The target is a bacterial DUF1540 domain-containing protein.

Target sequence: MKHIEIIMPQVKACTAQACGFNKDMGCHARAITVGDENNPGCDTFFAVPDISAHAKSVGRVSGVGACKVADCKFNDDYECMADEIIVGFNNTKASCQTYVHQ

Starting minibinder: QLKGIKPIGEPVFTIEEGVEVMTQLFLVNGVEVQIRPDPKSEYSAKLEIDFDADKISKKQRRLAIALYTKPEQEYVKSLQ

This is the structural model for those sequences.
Amino acid sequence: MKHIEIIMPQVKACTAQACGFNKDMGCHARAITVGDENNPGCDTFFAVPDISAHAKSVGRVSGVGACKVADCKFNDDYECMADEIIVGFNNTKASCQTYVHQ
Amino acid sequence: QLKGIKPIGEPVFTIEEGVEVMTQLFLVNGVEVQIRPDPKSEYSAKLEIDFDADKISKKQRRLAIALYTKPEQEYVKSLQ
């Protein structure tokens, strides 16, 4: 039995204020997954009609637990190698703004 | 991909170091893998994974983490 600590790149900011994990432009999910098929969408995004109390109970900052976007410069075997990311929102979709096509 | 990776039972929620910690077990190609956040985190973006490492690849660990985020959505919905 091995114990491994995984340090995730932080989600520095997220503008998807409709997301149930968002509070004050911060992501408070325990971890996120980037990759909606081959696109750098936030797979962890989900919309709620009201502000969630969850963000107050989980802690400070989420990180990128996995990235499925294989053509991103920072992707290494489903791991994001960036120091941090920013998630943007275009009225319908949350996506990683740190993505760089390689 | 996600073949051979599935959750075992429901997630367990506990209060540790003043924060709510979600712990989820997974079966990954016949190996039990436990995932939970580090409640002591000056490194708030840190996960702890317990497993038999000789049988689990780096890719499989990341794919299990991808599944770990799904139960959290359902939990948050239940708070509404």

Every structure and effect described here is a computed prediction, not a measurement.

## Variant 1

Q: Would changing binder lysine 59 to asparagine, alanine 66 to tyrosine, tyrosine 68 to isoleucine and lysine 70 to arginine improve the starting design?

A: No, a large setback is predicted. These helix positions originally meet target Tyr78, Thr33, Arg30 (faintly) and Asp43, respectively. Tyrosine may crowd alanine's site, but the variant cannot be placed reliably, so the cause is uncertain.

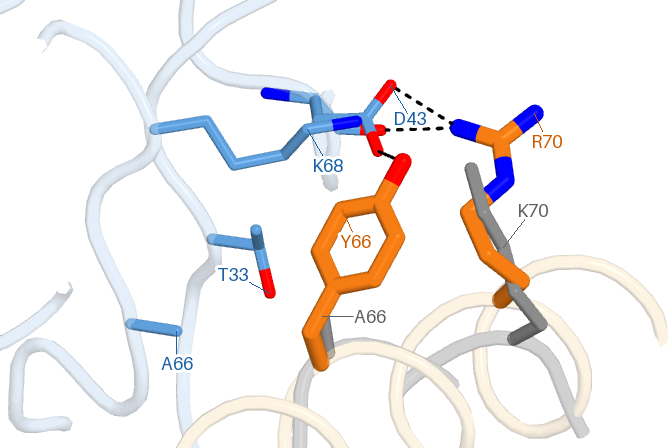
Alanine 66 to tyrosine and lysine 70 to arginine (old gray, new orange), with target Thr33 and Asp43 (blue). These views use one predicted model apiece and draw its polar contacts as dashes; the description keeps to bonds found in a majority of the models.

## Variant 2

Q: Does changing binder lysine 59 to glutamine, arginine 61 to tyrosine, arginine 62 to leucine and glutamate 72 to leucine affect binding at all?

A: Yes, predicted binding weakens greatly, and no dependable complex emerges. Leucines cannot reproduce the helix's salt bridges from Arg62 to target Glu79 and Glu72 to target Arg30, which may contribute.

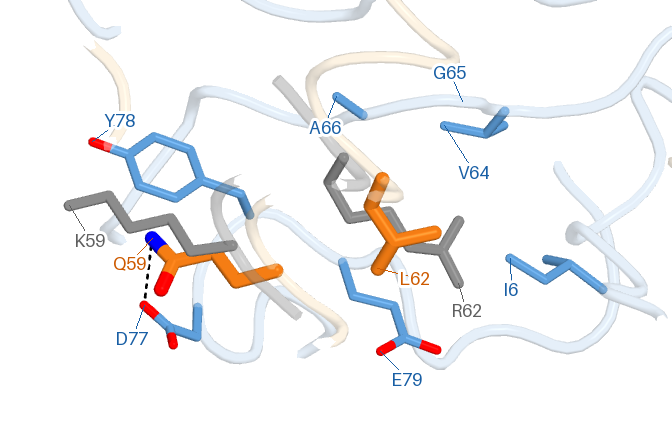
Arginine 62 to leucine and lysine 59 to glutamine, with target Tyr78 and Glu79.

## Variant 3

Q: Is the binder stronger or weaker after alanine 45 to proline?

A: Stronger, as modelled, and it becomes the current lead. This loop residue keeps its backbone hydrogen bond and packing with target Met8, adding contacts with target Gln10, Val61, Ser62 and Gly63. Proline's ring probably fills space while stiffening the loop.

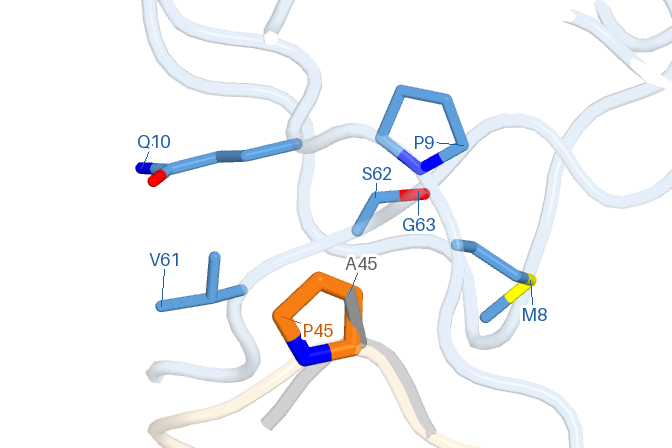
Alanine 45 to proline, with target Met8, Gln10 and Val61.

## Variant 4

Q: Should I prioritize arginine 62 to methionine when choosing binders to make?

A: There is no particular reason to; predicted binding is about unchanged, and the lead stays. Methionine forfeits the salt bridge to target Glu79 and hydrogen bond to target Gly65, but lies against target Ala66, Tyr78 and Glu79. Packing may compensate.

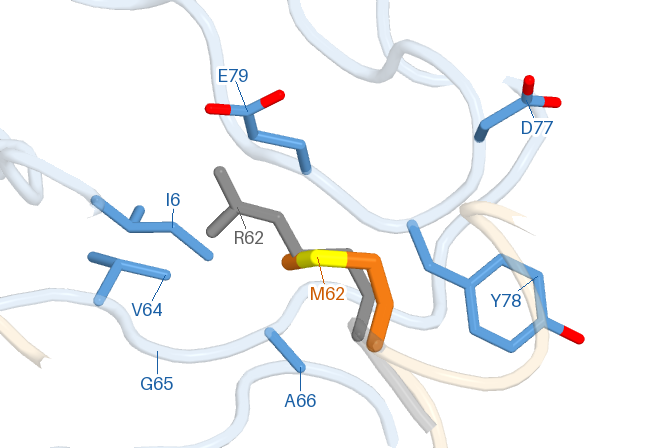
Arginine 62 to methionine, with target Ala66, Tyr78 and Glu79.

## Variant 5

Q: Is binding better after changing binder glutamate 10 to lysine and threonine 69 to alanine?

A: No, it is predicted to be worse. Loop position 10 makes no lasting contact either way. On the helix, Thr69 nestles against target Ala31 and Ile32 and hydrogen-bonds to target Thr33. Alanine loses nearly all of this, making it the likelier cause.

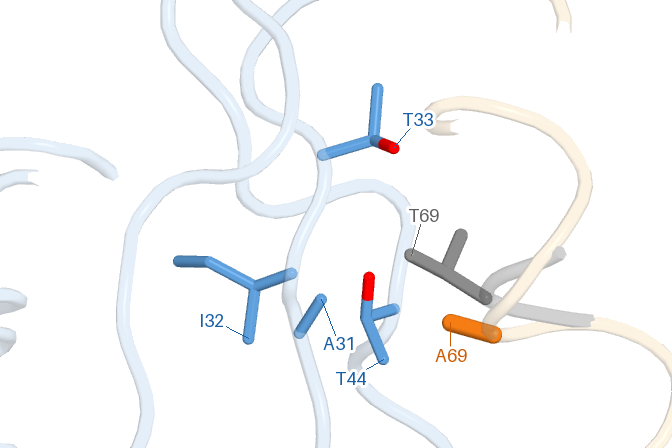
Threonine 69 to alanine, with target Ala31, Ile32 and Thr33.

## Variant 6

Q: Would serine 41 to aspartate, aspartate 54 to threonine, arginine 61 to methionine and isoleucine 65 to methionine improve the current lead?

A: No, a setback is expected. The two loop positions have little contact to lose. On the helix, Met61 gives up target Ile4, Met65 additionally reaches target Met8, and nearby Thr69 loses its hydrogen bond to target Thr33. The helix may sit less well.

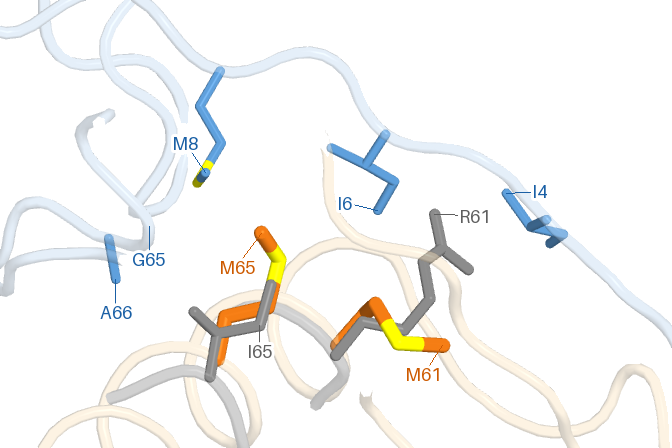
Isoleucine 65 to methionine and arginine 61 to methionine, with target Ile4, Ile6 and Met8.

## Variant 7

Q: Does changing binder proline 37 to serine, glutamate 42 to lysine, glutamine 73 to alanine and serine 78 to alanine do anything to binding?

A: Yes, it strengthens predicted binding, and all four replacements join the lead. Strand residue Ser37 gains a hydrogen bond to target Arg30, a plausible but unisolated benefit. Helix residue Ala73 loses one to target Thr44 but still meets target Phe21 and Phe46. Positions 42 and 78 make little or no contact.

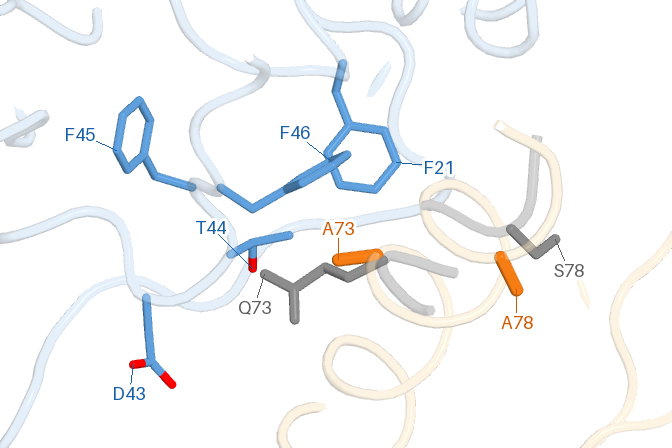
Glutamine 73 to alanine and serine 78 to alanine, with target Phe21, Thr44 and Phe46.

## Variant 8

Q: With lysine 42 to phenylalanine, phenylalanine 51 to valine, arginine 62 to phenylalanine and threonine 69 to tyrosine, is the binder stronger or weaker than the current lead?

A: Weaker, by prediction. Binder Phe42 gains a backbone hydrogen bond to target Val61, but Val51 no longer covers target Lys2 and Ile4. Binder Phe62 and Tyr69 lose polar links to target Glu79 and Thr33. New aromatic packing apparently cannot repay these losses.

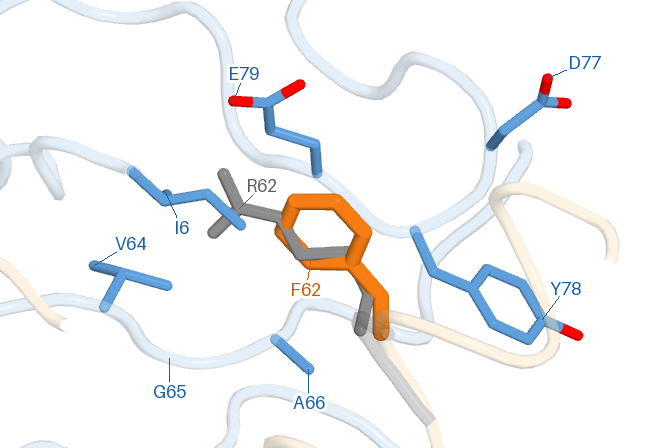
Arginine 62 to phenylalanine, with target Ile6, Tyr78 and Glu79.

## Variant 9

Q: Does a binder with serine 44 to arginine deserve priority?

A: Not particularly; computed binding is about level, so serine stays. Either loop residue only grazes target Val61. Gains elsewhere, including a salt bridge from binder Asp54 to target Lys2, may offset reduced packing by binder Pro45.

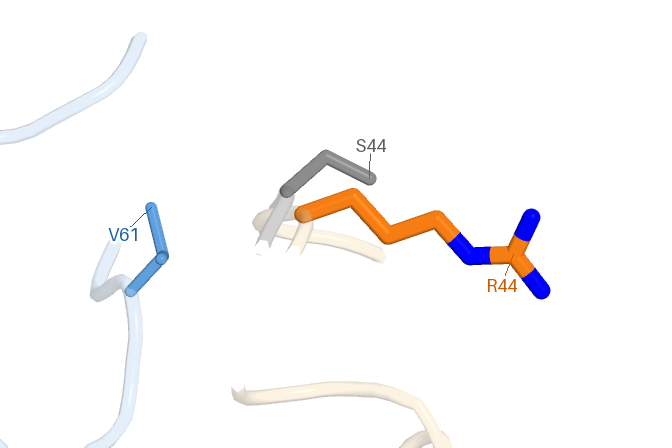
Serine 44 to arginine, with target Val61.

## Variant 10

Q: Is binding better after changing binder leucine 2 to tyrosine and alanine 53 to serine?

A: Better, yes, in the prediction, and both loop replacements carry forward. Tyr2 hydrogen-bonds to target Lys68, which leucine only brushes. Ser53 still hardly meets target Lys2, but its neighbor Asp52 now engages target Met1. Either replacement could be responsible.

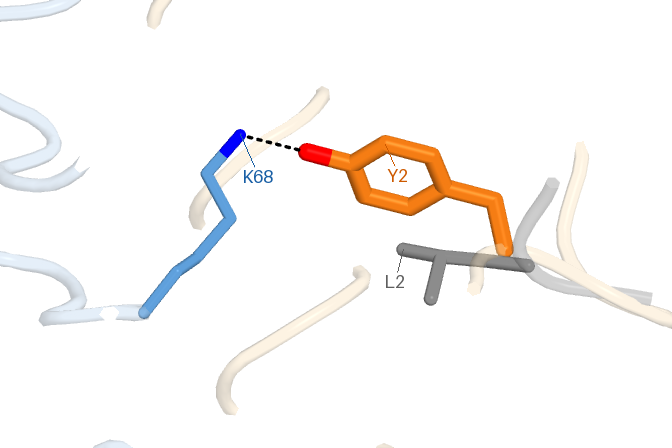
Leucine 2 to tyrosine, with target Lys68.

## Variant 11

Q: Would valine 21 to isoleucine, glutamate 48 to serine, lysine 59 to leucine and threonine 69 to glutamine improve the current lead?

A: No, the predicted setback is large. Binder Gln69 leaves target Ala31, Ile32 and Thr33 for Thr44, perhaps being too long for threonine's niche. Ser48 removes a like charge near target Glu5 but loosens contact with target His3. Leu59 adds target Asp77, while position 21 stays peripheral.

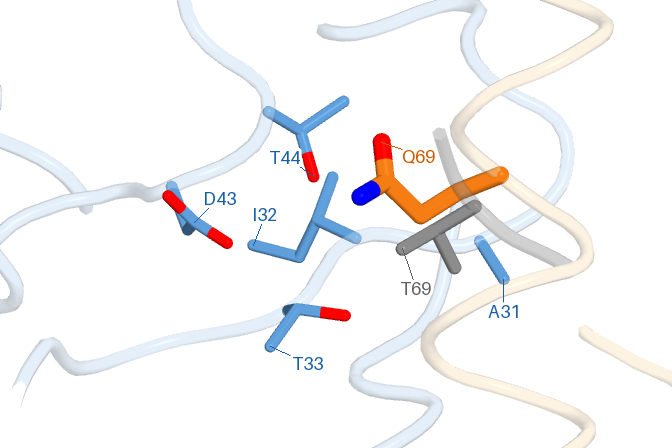
Threonine 69 to glutamine, with target Thr33 and Thr44.

## Variant 12

Q: Does changing binder glutamate 20 to asparagine, lysine 46 to alanine, aspartate 50 to glutamate and glutamate 72 to tyrosine affect binding?

A: Yes, modelled binding falls sharply. Target Arg30 loses its salt bridges to binder Glu20 and Glu72, and leaving its charge unpaired is probably costly. Binder Ala46 also loses target Ile7, and Glu50 shifts from target His3 to Met1.

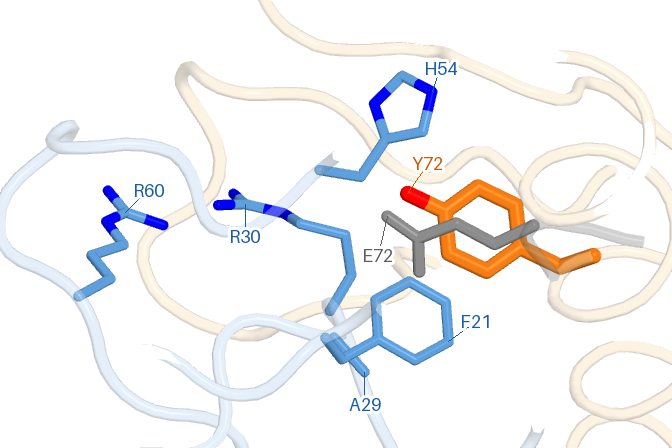
Glutamate 72 to tyrosine, with target Phe21, Arg30 and Arg60.

## Variant 13

Q: Do serine 44 to arginine and threonine 69 to alanine make a stronger or weaker binder?

A: Weaker, as computed. Arg44 only skims target Ile7 and Val61, while Ala69 loses threonine's packing and hydrogen bond to target Thr33. Since the arginine alone is neutral in an earlier lead, suspicion falls on the alanine.

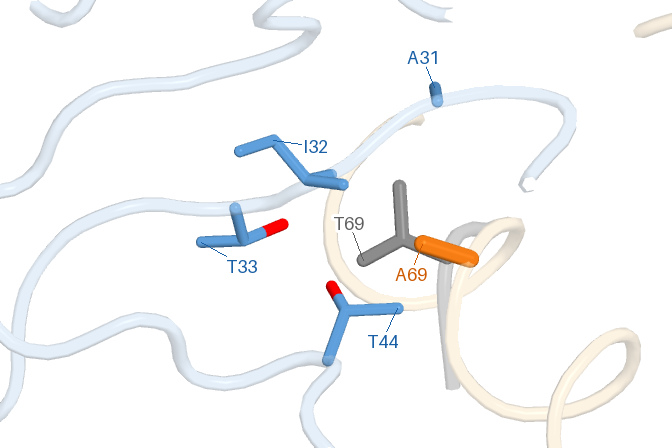
Threonine 69 to alanine, with target Ala31, Thr33 and Thr44.

## Variant 14

Q: Should I prioritize a binder with serine 44 to arginine and tyrosine 75 to alanine?

A: No, expected binding falls. Neither position grips the target, before or after. Elsewhere, binder Ala73 loses target Phe21 and Phe46, so binder Tyr75 may help position its helix indirectly.

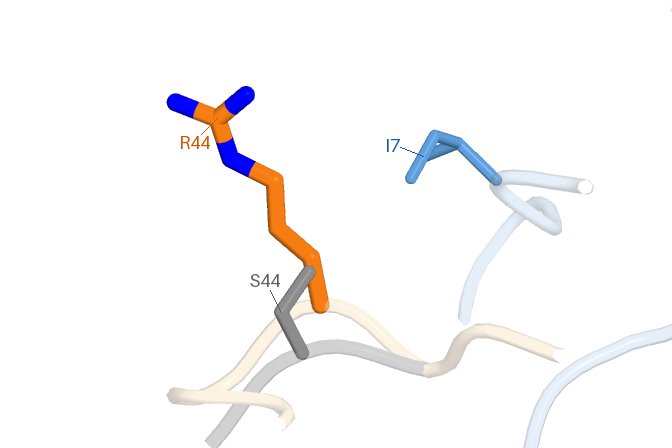
Serine 44 to arginine, with target Ile7.

## Variant 15

Q: Is binding better after changing binder phenylalanine 13 to tryptophan, lysine 46 to isoleucine, isoleucine 49 to valine and isoleucine 65 to phenylalanine?

A: No, it is predicted to be far worse. Trp13 gains packing against target Arg30, but Ile46 loses target Ile7, and Val49 pairs with the backbone of target Lys2 instead of Ile4, suggesting a slipped strand. Binder Phe65 keeps isoleucine's partners, though Thr69 loses target Ile32 and Thr33.

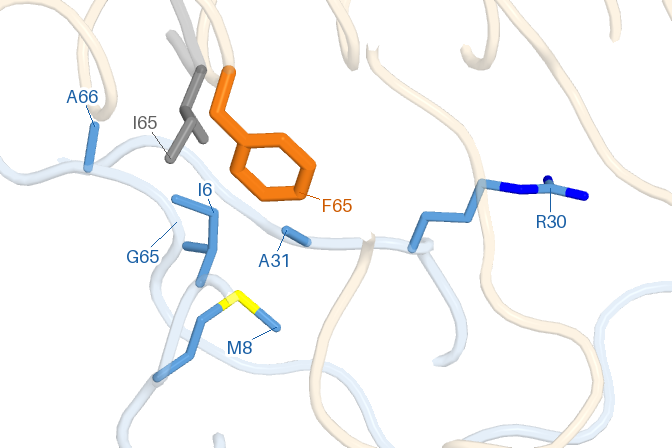
Isoleucine 65 to phenylalanine, with target Ile6 and Gly65.

## Variant 16

Q: Would threonine 69 to alanine alone improve the current lead?

A: No, it is a predicted setback. Only a faint contact with target Ala31 survives. With the replacement isolated, the likely explanation is that threonine's branched shape suits target Ala31 and Ile32 while its hydroxyl reaches target Thr33.

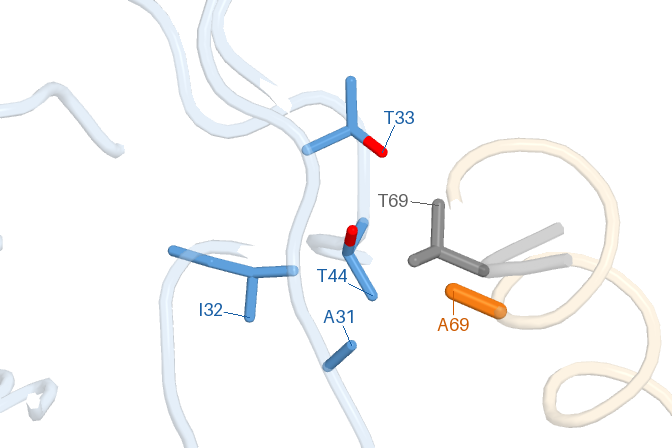
Threonine 69 to alanine, with target Ala31, Ile32 and Thr33.

## Variant 17

Q: Does changing binder leucine 47 to methionine, aspartate 50 to glutamate, aspartate 52 to asparagine and isoleucine 65 to valine alter binding?

A: Yes, it weakens computed binding. The first three keep their partners, with Met47 adding packing against target Ile6 and Ala31. The shorter Val65 loses target Ile6, and binder Ser37 and Glu72 lose hydrogen bonds to target Arg30, which may outweigh that gain.

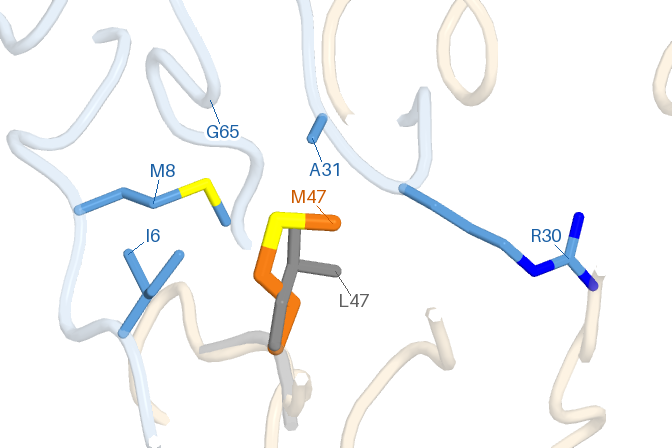
Leucine 47 to methionine, with target Ile6, Met8 and Ala31.

## Variant 18

Q: Is the binder stronger or weaker after methionine 22 to leucine?

A: Weaker, according to the prediction. Both side chains rest against target Arg30 from the same strand, so the contacts do not explain the difference.

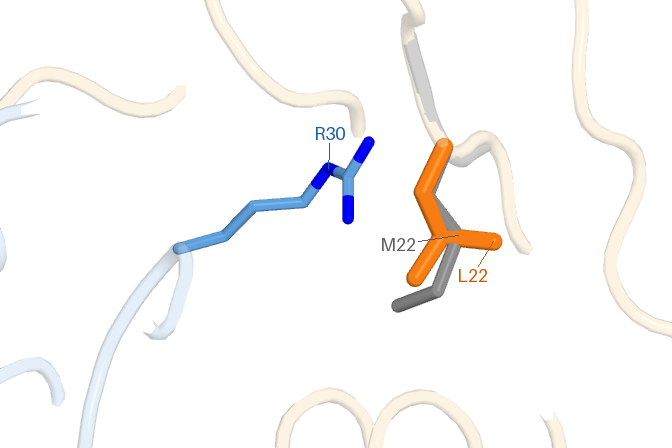
Methionine 22 to leucine, with target Arg30.

## What the predictions favor

The best design is variant 10, which includes the replacements from variants 3 and 7 and is predicted to bind far better than the start.

Final sequence: QYKGIKPIGEPVFTIEEGVEVMTQLFLVNGVEVQIRSDPKSKYSPKLEIDFDSDKISKKQRRLAIALYTKPEAEYVKALQ

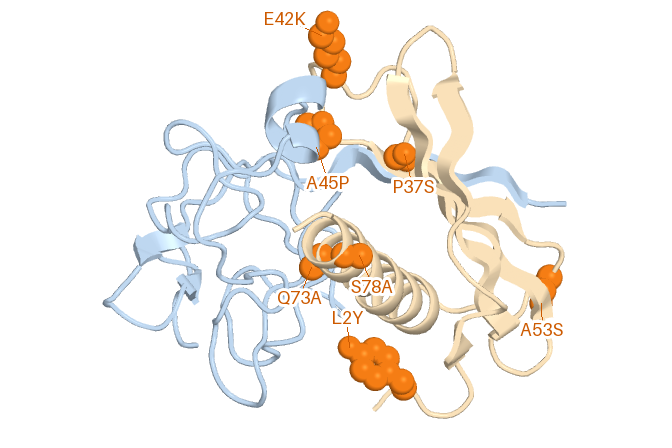
The final complex, with the target pale blue, the binder pale orange and replaced side chains as orange spheres.

The predictions favor a binder whose residues 45 to 51 pair with the backbone of target Lys2 to Met8, with proline at 45 and hydrophobic Leu47, Ile49 and Phe51 retained. On the binder helix, they favor compact, hydrogen-bonding Thr69 and keeping Ile65 against target Ile6, while position 62 accepts long arginine or methionine beside target Tyr78. Around target Arg30, the best binder places acidic Glu20 and Glu72, flexible Met22 and polar Ser37, and its Tyr2 reaches target Lys68.

They disfavor alanine at binder position 69 and leucine at 22. On the less certain evidence of combined replacements, they also disfavor enlarging residue 69, shrinking the pairing strand's hydrophobic side chains and removing the acids around target Arg30.